Editing a nanobody against a KTSC domain-containing protein

The target is a KTSC domain-containing protein from the Rhizobium/Agrobacterium group.

Target sequence: MMPVTVKMSAWQQDQLVREPTLLTAVGLRETLLVTLDYDEARVNFVCRRVEETGTYELEGLPDTVVYTFEKILHS

Starting nanobody, numbered sequentially along the chain: EVQLVESGGGLVQAGGSLGLSCSASGLILDLVANGWYRQAPGKQREFVARIVPSKRTEYADTVKGRFTISRDNAKNTVYLQMNSLKPEDTAVYYCSSLDLLLYDYWGQGTLVTVSS

Here is the predicted structure of the unmutated complex.
């Protein structure tokens, strides 16, 4: 079974601010939980949303950098 | 565009106190790890304090008990309260933010001078 890849993107004013990052689902969890030290409930929620819906956007404000996650499936 | 702007630096007597602010624009502070670093003349930049999205804080051993990092999300500002200052605390203080794509944003720094 091929691992699920997650594409993380950062946007400002509807434009990419840099190249998206590709991670495994495990890598995404580790980035949020260990590297950025999000609380576990938030990590679980984000990871579950990406797995279940295929996309997720962290809450943003109009002029802030907005972060999105997109599950990439191999076909 | 993201900008981090430090303020509050200046000259203070040993034993005194000083509060630094880091005003962020373009970031939501709840999503990033925010920190303060300092660089004294002729020395390497060193870690001072960090506040992470969960609000857990972390300090260098040299400042524990004297410095406090905090964050005001409504003002989009990170603070460093420095008490019991020593001449060894003299440095340029930089604020930083680490985002979800692991990019580091840095301010331009504010000078703190602690005199004897």
């Amino acid at each position: 079974m091929m691992p699920v890849t997650v594409k993380m993107s950062a946007w400002q004013q509807d434009q990419l601010v840099r190249e998206p990052t590709l991670l495994t689902a495990v890598g995404l969890r580790e980035t949020l939980l260990v590297t950025l030290d999000y609380d576990e409930a938030r990590v679980n929620f984000v990871c579950r949303r990406v797995e279940e819906t295929g996309t997720y956007e962290l809450e943003g404000l109009p002029d802030t950098v907005v972060y999105t996650f997109e599950k990439i499936l191999h076909s | 565009e993201v900008q981090l702007v430090e303020s509050g630096g200046g000259l203070v007597q040993a034993g005194g106190s000083l509060g630094l602010s880091c005003s962020a624009s373009g970031l939501i502070l709840d999503l990033v790890a925010n920190g303060w670093y300092r660089q004294a003349p002729g020395k390497q930049r060193e870690f001072v304090a960090r506040i992470v999205p969960s609000k857990r804080t972390e300090y260098a051993d040299t400042v524990k008990g004297r410095f406090t990092i905090s964050r005001d999300n409504a003002k989009n500002t990170v603070y460093l309260q420095m008490n019991s200052l020593k001449p060894e605390d003299t440095a340029v203080y930089y604020c930083s933010s680490l985002d979800l794509l692991l990019y580091d944003y840095w301010g331009q720094g504010t000078l703190v001078t602690v005199s004897s």

Every structure and effect reported here is computed from a predicted model of the interface, not measured.

On the matter of S54T+Y103R, predicted binding suffers badly. In the starting design, the binder's S54 in CDR2 hydrogen-bonds to the backbone of the target's D37 and rests against its D39, while Y103 in CDR3 lies against the target's R18. The variant has no reliable placement on the target. An arginine facing R18 could be repelled, and threonine's extra methyl could crowd the CDR2 contact. The start remains the working design.

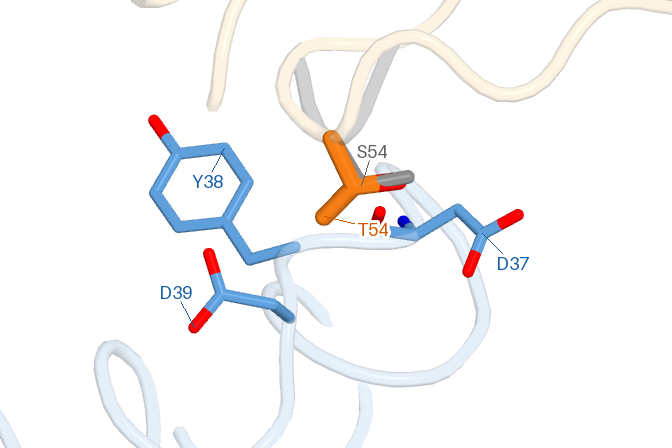
S54T overlaid on the earlier pose near the target's D37, Y38 and D39, with the old side chain gray, the new one orange and target residues blue. Here and below, any dashes link polar atoms that lie close in one sampled model; the discussion ignores those that don't recur across predictions.

The G26R+L101V variant is predicted to engage the target far less strongly than the working design. The binder's G26 in CDR1 makes a backbone-to-backbone hydrogen bond with the target's V65, and L101 in CDR3 packs against the target's M8, S9, A10, R18 and Y67. No dependable pose emerges with the edits. Valine may be too short to span that patch, and arginine may not adopt the backbone shape that glycine allows.

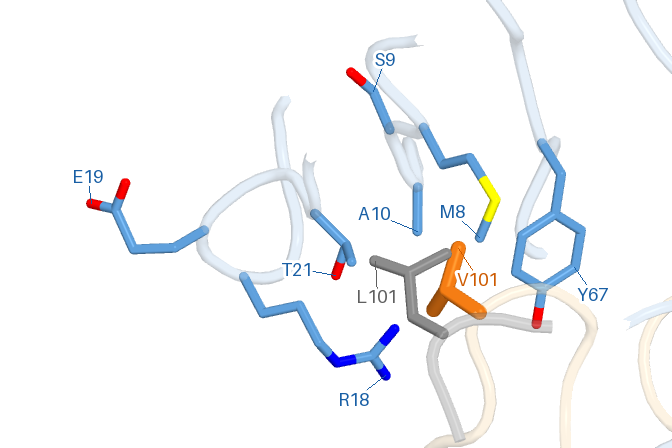
L101V overlaid on the earlier pose near the target's M8, S9, A10, R18 and Y67.

If the binder takes on L27M+D99L, its predicted engagement will be severely impaired. L27 in CDR1 only grazes the target's T64 and Y67, whereas D99 in CDR3 forms a salt bridge with the target's R18 and both hydrogen-bonds to and packs against its Y67. Leucine can make neither polar bond, so D99L is the likelier reason that the model cannot place this variant with confidence.

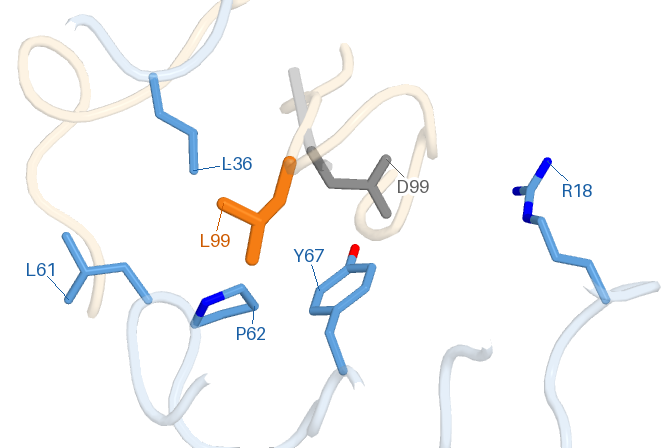
D99L with the target's R18 and Y67.

In silico, L100G+Y105A should sharply lower affinity for the target. The binder's L100 sits against a hydrophobic patch formed by the target's L32, L36, Y67 and F69, and Y105, also in CDR3, hydrogen-bonds to the target's R18. The edits remove both interactions' side-chain atoms, and the pose becomes uncertain. Glycine would leave the patch uncovered and could also loosen the loop.

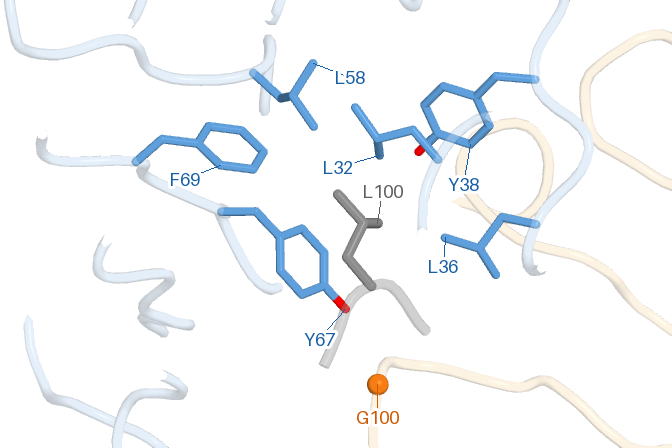
L100G overlaid on the earlier pose near the target's L32, L36, Y67 and F69.

Should L31W+L101V be made, recognition of the target is predicted to deteriorate greatly. L31 in CDR1 packs against the target's L58 and Y67 and makes a backbone hydrogen bond to its Y38. The variant finds no convincing pose. Tryptophan may be too bulky here, but L101V has already appeared in another large loss and could account for this one alone.

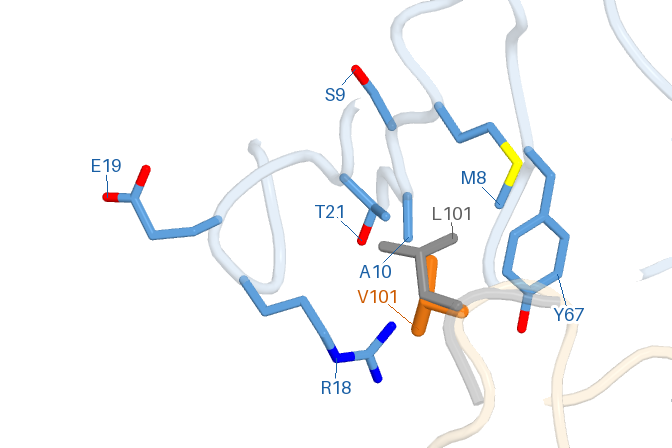
L101V overlaid on the earlier pose beside the target's M8, A10, R18 and Y67.

On the matter of L102D+Y105D, predicted binding is essentially unaffected. The binder's L102 in CDR3 only brushes the target's T31 and T35, and D102 makes no lasting contact. D105 replaces tyrosine's hydrogen bond to the target's R18 with a salt bridge. Elsewhere, the binder's L31 and P53 gain packing on the target's L36, and its S54 on D37. Against that, the binder's D30 loses a backbone hydrogen bond to the target's R42, and L31 loses hold of the target's Y38 and L58. Gains and losses may cancel, and the edits are not kept.

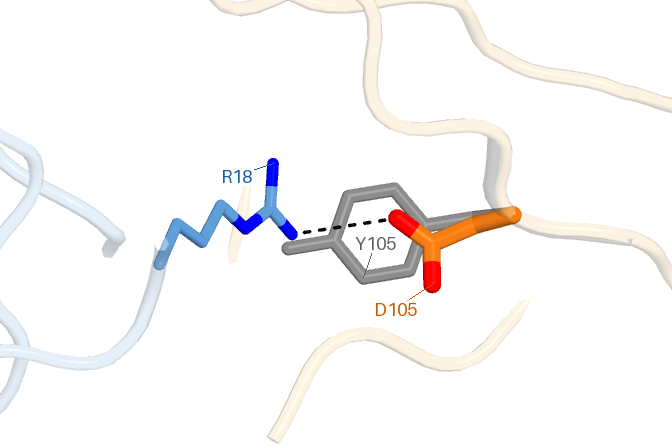
Y105D and the target's R18, with the old binder overlaid on the new pose.

The P53F+L101F variant is modelled as engaging the target much less strongly than the working design. P53 in CDR2 packs against the target's Y38, and L101 covers the patch around the target's M8 and Y67. With two phenylalanines, the placement is unreliable. Both positions stay hydrophobic, so the trouble may be the size of the rings or the loss of proline's restraint on the loop.

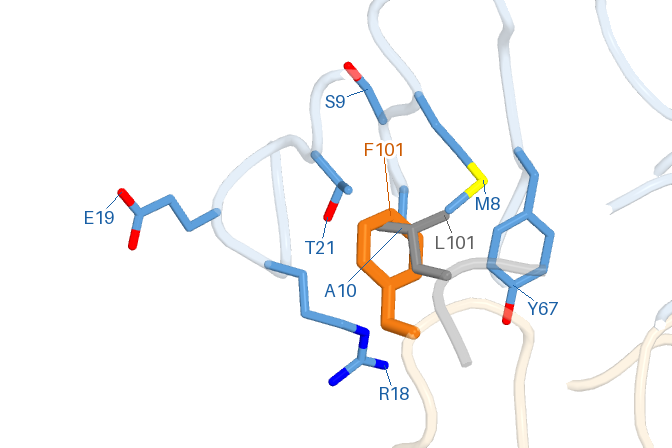
L101F with the target's M8, S9, A10, R18 and Y67.

If the binder takes on D30N+Y105R, its engagement is expected to be heavily impaired. D30 in CDR1 reaches the target's R42 through a backbone hydrogen bond, which asparagine could in principle keep. Y105R, however, puts a positive charge beside the target's R18, where tyrosine and aspartate both find a bond. Repulsion is a plausible cause, though no trustworthy pose is available to confirm it.

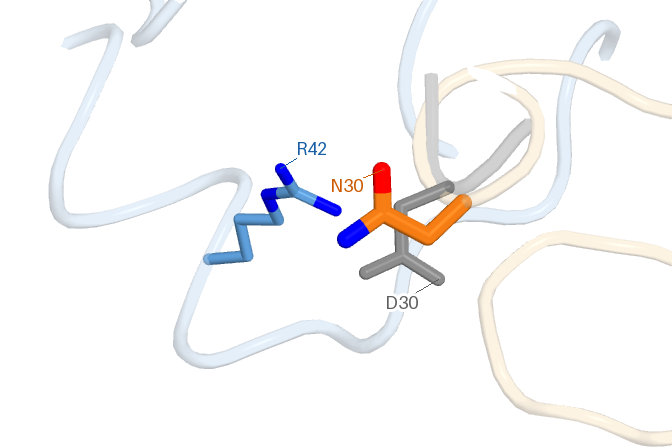
D30N overlaid on the earlier pose near the target's R42.

In silico, G26A+D99T should lower affinity by a wide margin. Alanine adds a methyl where the binder's backbone pairs with the target's V65. Threonine can still hydrogen-bond but has no charge with which to replace D99's salt bridge to the target's R18. Either change could explain why the variant lacks a settled pose.

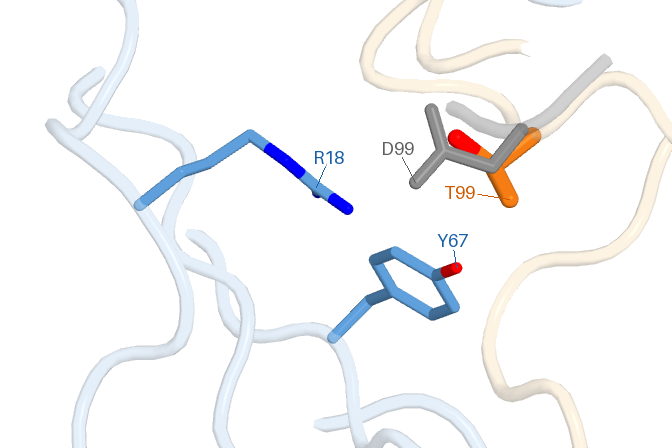
D99T overlaid on the earlier pose near the target's R18 and Y67.

Should G26Y+D99Q be made, predicted recognition will deteriorate steeply. The same two binder contacts, with the target's V65 and with its R18 and Y67, are at stake, and again the docking is uncertain. Tyrosine is a large replacement for glycine, and glutamine is polar but neutral. The losses with leucine, threonine and glutamine at 99 all fit a need for negative charge, although each comes with a second edit.

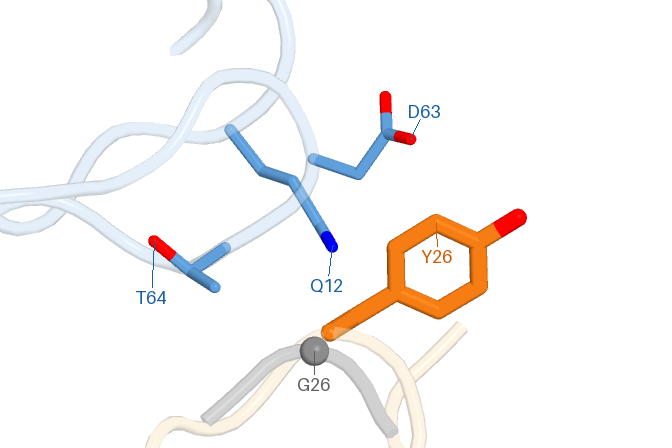
G26Y overlaid on the earlier pose near the target's Q12, D63 and T64.

On the matter of L31V+L100D, computed binding suffers severely. Valine shortens the binder side chain that reaches the target's L58 and Y67, while aspartate brings a charge to the target's hydrophobic L32, L36 and F69. The model yields no credible complex. Burying a carboxylate without a partner is costly, which makes L100D the stronger suspect.

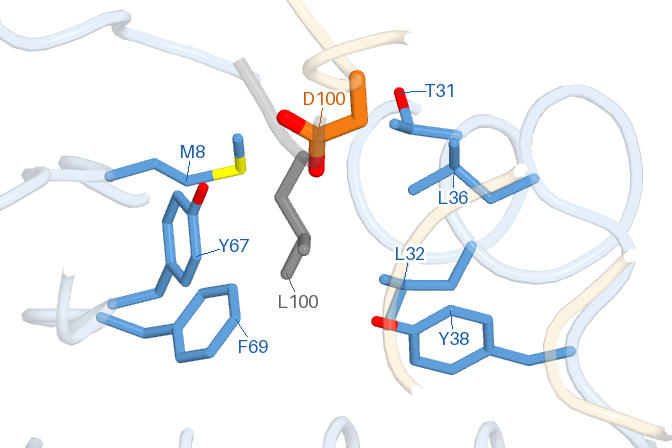
L100D overlaid on the earlier pose near the target's L32, L36, Y67 and F69.

The L31I+L102M variant is predicted to engage the target more strongly than the working design. The binder's I31 keeps leucine's backbone hydrogen bond to the target's Y38 and its packing on L58 and Y67. M102 packs on the target's T35, which leucine only skims, perhaps because methionine is longer and more flexible. The binder's I28 also gains the target's L61, while its L98 loses the target's L36. The added packing may explain the gain, but neither edit is tested alone. Both enter the working design.

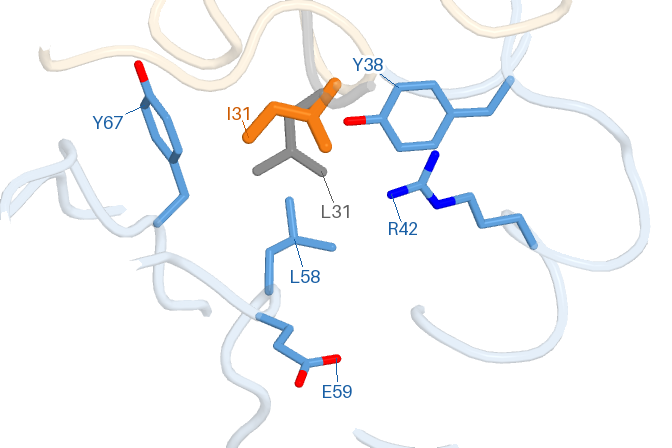
L31I with the target's Y38, L58 and Y67.

If the binder takes on V52H+S54R, its predicted engagement will be greatly impaired. V52 in CDR2 packs on the target's D37, and S54 hydrogen-bonds to that residue's backbone. The variant cannot be placed reliably. Although the target's D37 and D39 might seem to invite basic partners, histidine and arginine may be too large for such a close approach.

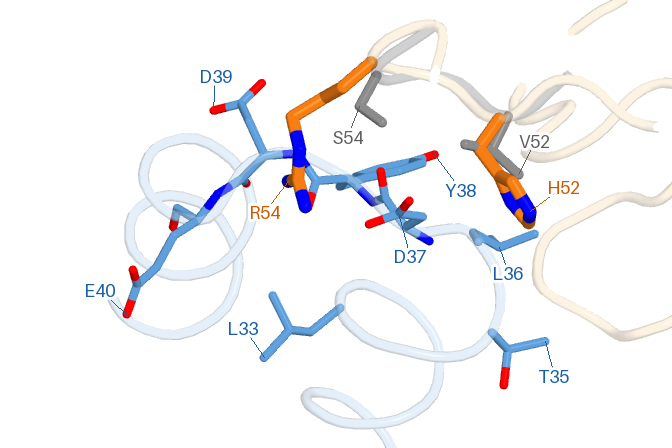
V52H and S54R overlaid on the earlier pose near the target's D37, Y38 and D39.

In silico, S54R+Y103W should lower affinity substantially. The binder gives up the serine hydroxyl beside the target's D37 and enlarges the ring lying on the target's R18, and no firm pose results. Every replacement of S54 so far is larger than serine and accompanies a large loss, which suggests limited room, though the partner edits may contribute.

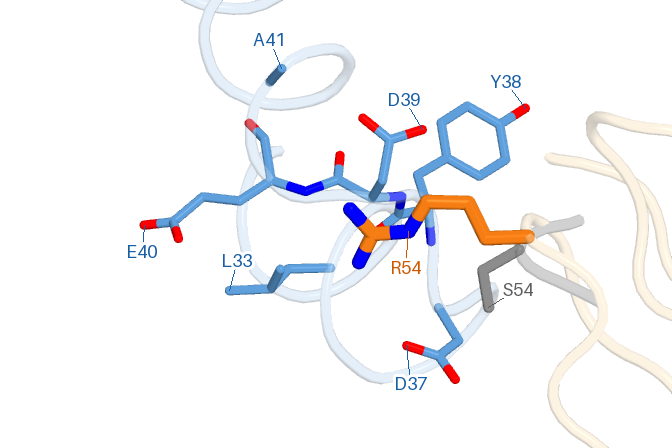
S54R overlaid on the earlier pose near the target's D37, Y38 and D39.

Should G26S+L101V be made, recognition is expected to deteriorate drastically. Serine is a modest addition at the binder's backbone contact with the target's V65, yet the pose is again unresolved. L101V now accompanies large losses with three different partners, so reduced reach toward the target's M8, S9 and A10 is a reasonable common explanation. A separate need for glycine at 26 remains possible.

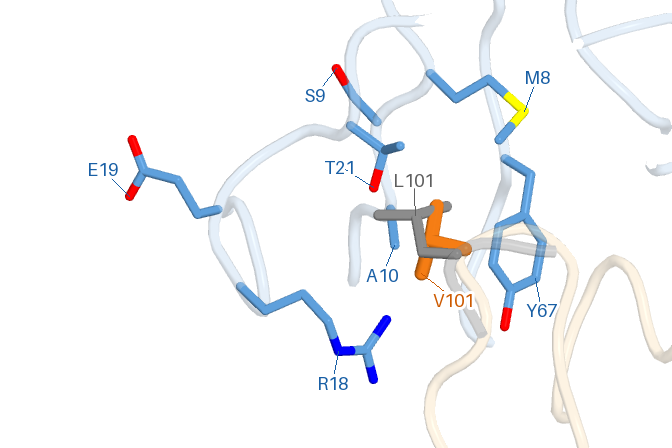
L101V overlaid on the earlier pose next to the target's M8, S9, A10 and R18.

On the matter of I28T+L100V, predicted binding improves. In CDR1, I28 packs on the target's G60, L61 and T64. T28 keeps the G60 contact and hydrogen-bonds to the target's L61 backbone and to its T64, so a hydroxyl appears to suit this loop. V100 loses the target's L58 but retains L36, Y67 and F69, offering a nonpolar side chain where glycine and aspartate cannot. The binder's framework residue N76 also gains packing on the target's L61. The new hydrogen bonds may drive the gain, though the edits are not separated. Both join the working design.

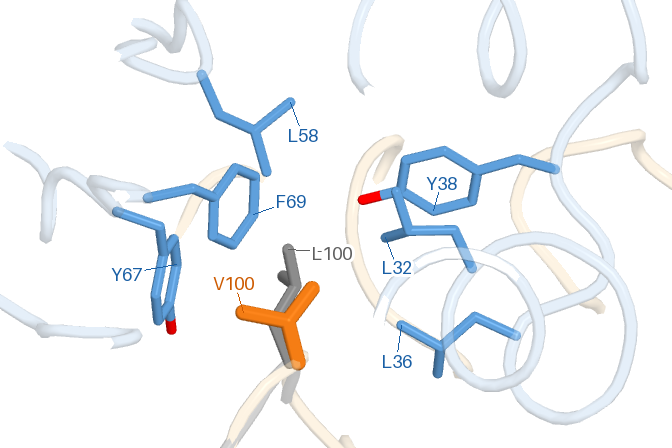
L100V with the target's L36, L58, Y67 and F69.

The D30T+V52T variant is predicted to engage the target more strongly than the working design. By now the binder's D30 only grazes the target's R42, and T30 does likewise, so contacts reveal no benefit there. T52, close to valine in shape, keeps the packing on the target's D37 and adds a hydrogen bond to it, a plausible but unisolated source of the gain. The binder's L27 also comes to pack on the target's Y67, and T28 on its L61. Both edits are kept.

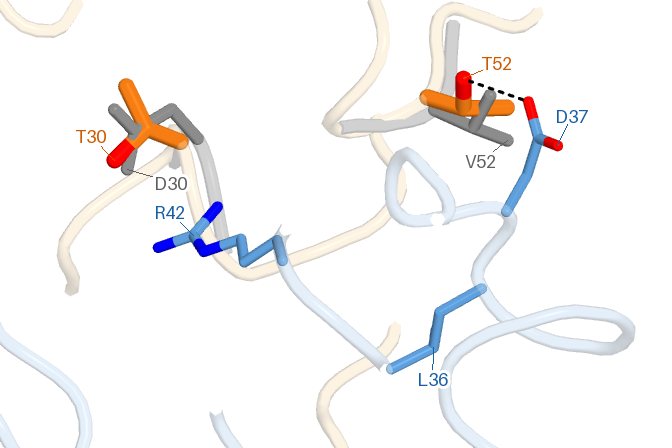
V52T and D30T with the target's L36, D37 and R42.

The best design overall carries I28T+D30T+L31I+V52T+L100V+L102M. Its modelled interface is confident, and its predicted binding is far better than that of the start.

Final sequence: EVQLVESGGGLVQAGGSLGLSCSASGLTLTIVANGWYRQAPGKQREFVARITPSKRTEYADTVKGRFTISRDNAKNTVYLQMNSLKPEDTAVYYCSSLDVLMYDYWGQGTLVTVSS

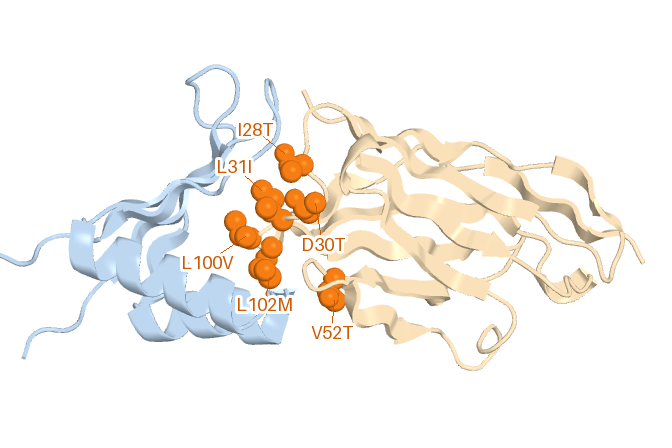
The whole final complex, with the target pale blue, the binder pale orange and side chains that differ from the start as orange spheres.

The predictions favor a binder that covers the target's hydrophobic surface with aliphatic side chains: isoleucine or leucine at 31 against the target's L58 and Y67, valine or leucine at 100 against its L36, Y67 and F69, leucine at 101 against its M8 and Y67, and methionine at 102 against its T35 and L36. Beside this core, they favor the binder's D99 and Y103 at the target's R18.

Around the edges, the predictions favor small polar groups: threonine at binder position 28 for the target's L61 and T64, and threonine at 52 and serine at 54 for its D37, which also forms a salt bridge with the binder's R56. The binder's G26 and P53 are best retained for the target's V65 and Y38.

The predictions disfavor arginine near the target's R18, a neutral residue at binder position 99, glycine or aspartate at 100, valine or phenylalanine at 101, and bulky additions at 31 or 52 to 54. Because every edit comes in a pair, these position-by-position preferences remain inferences.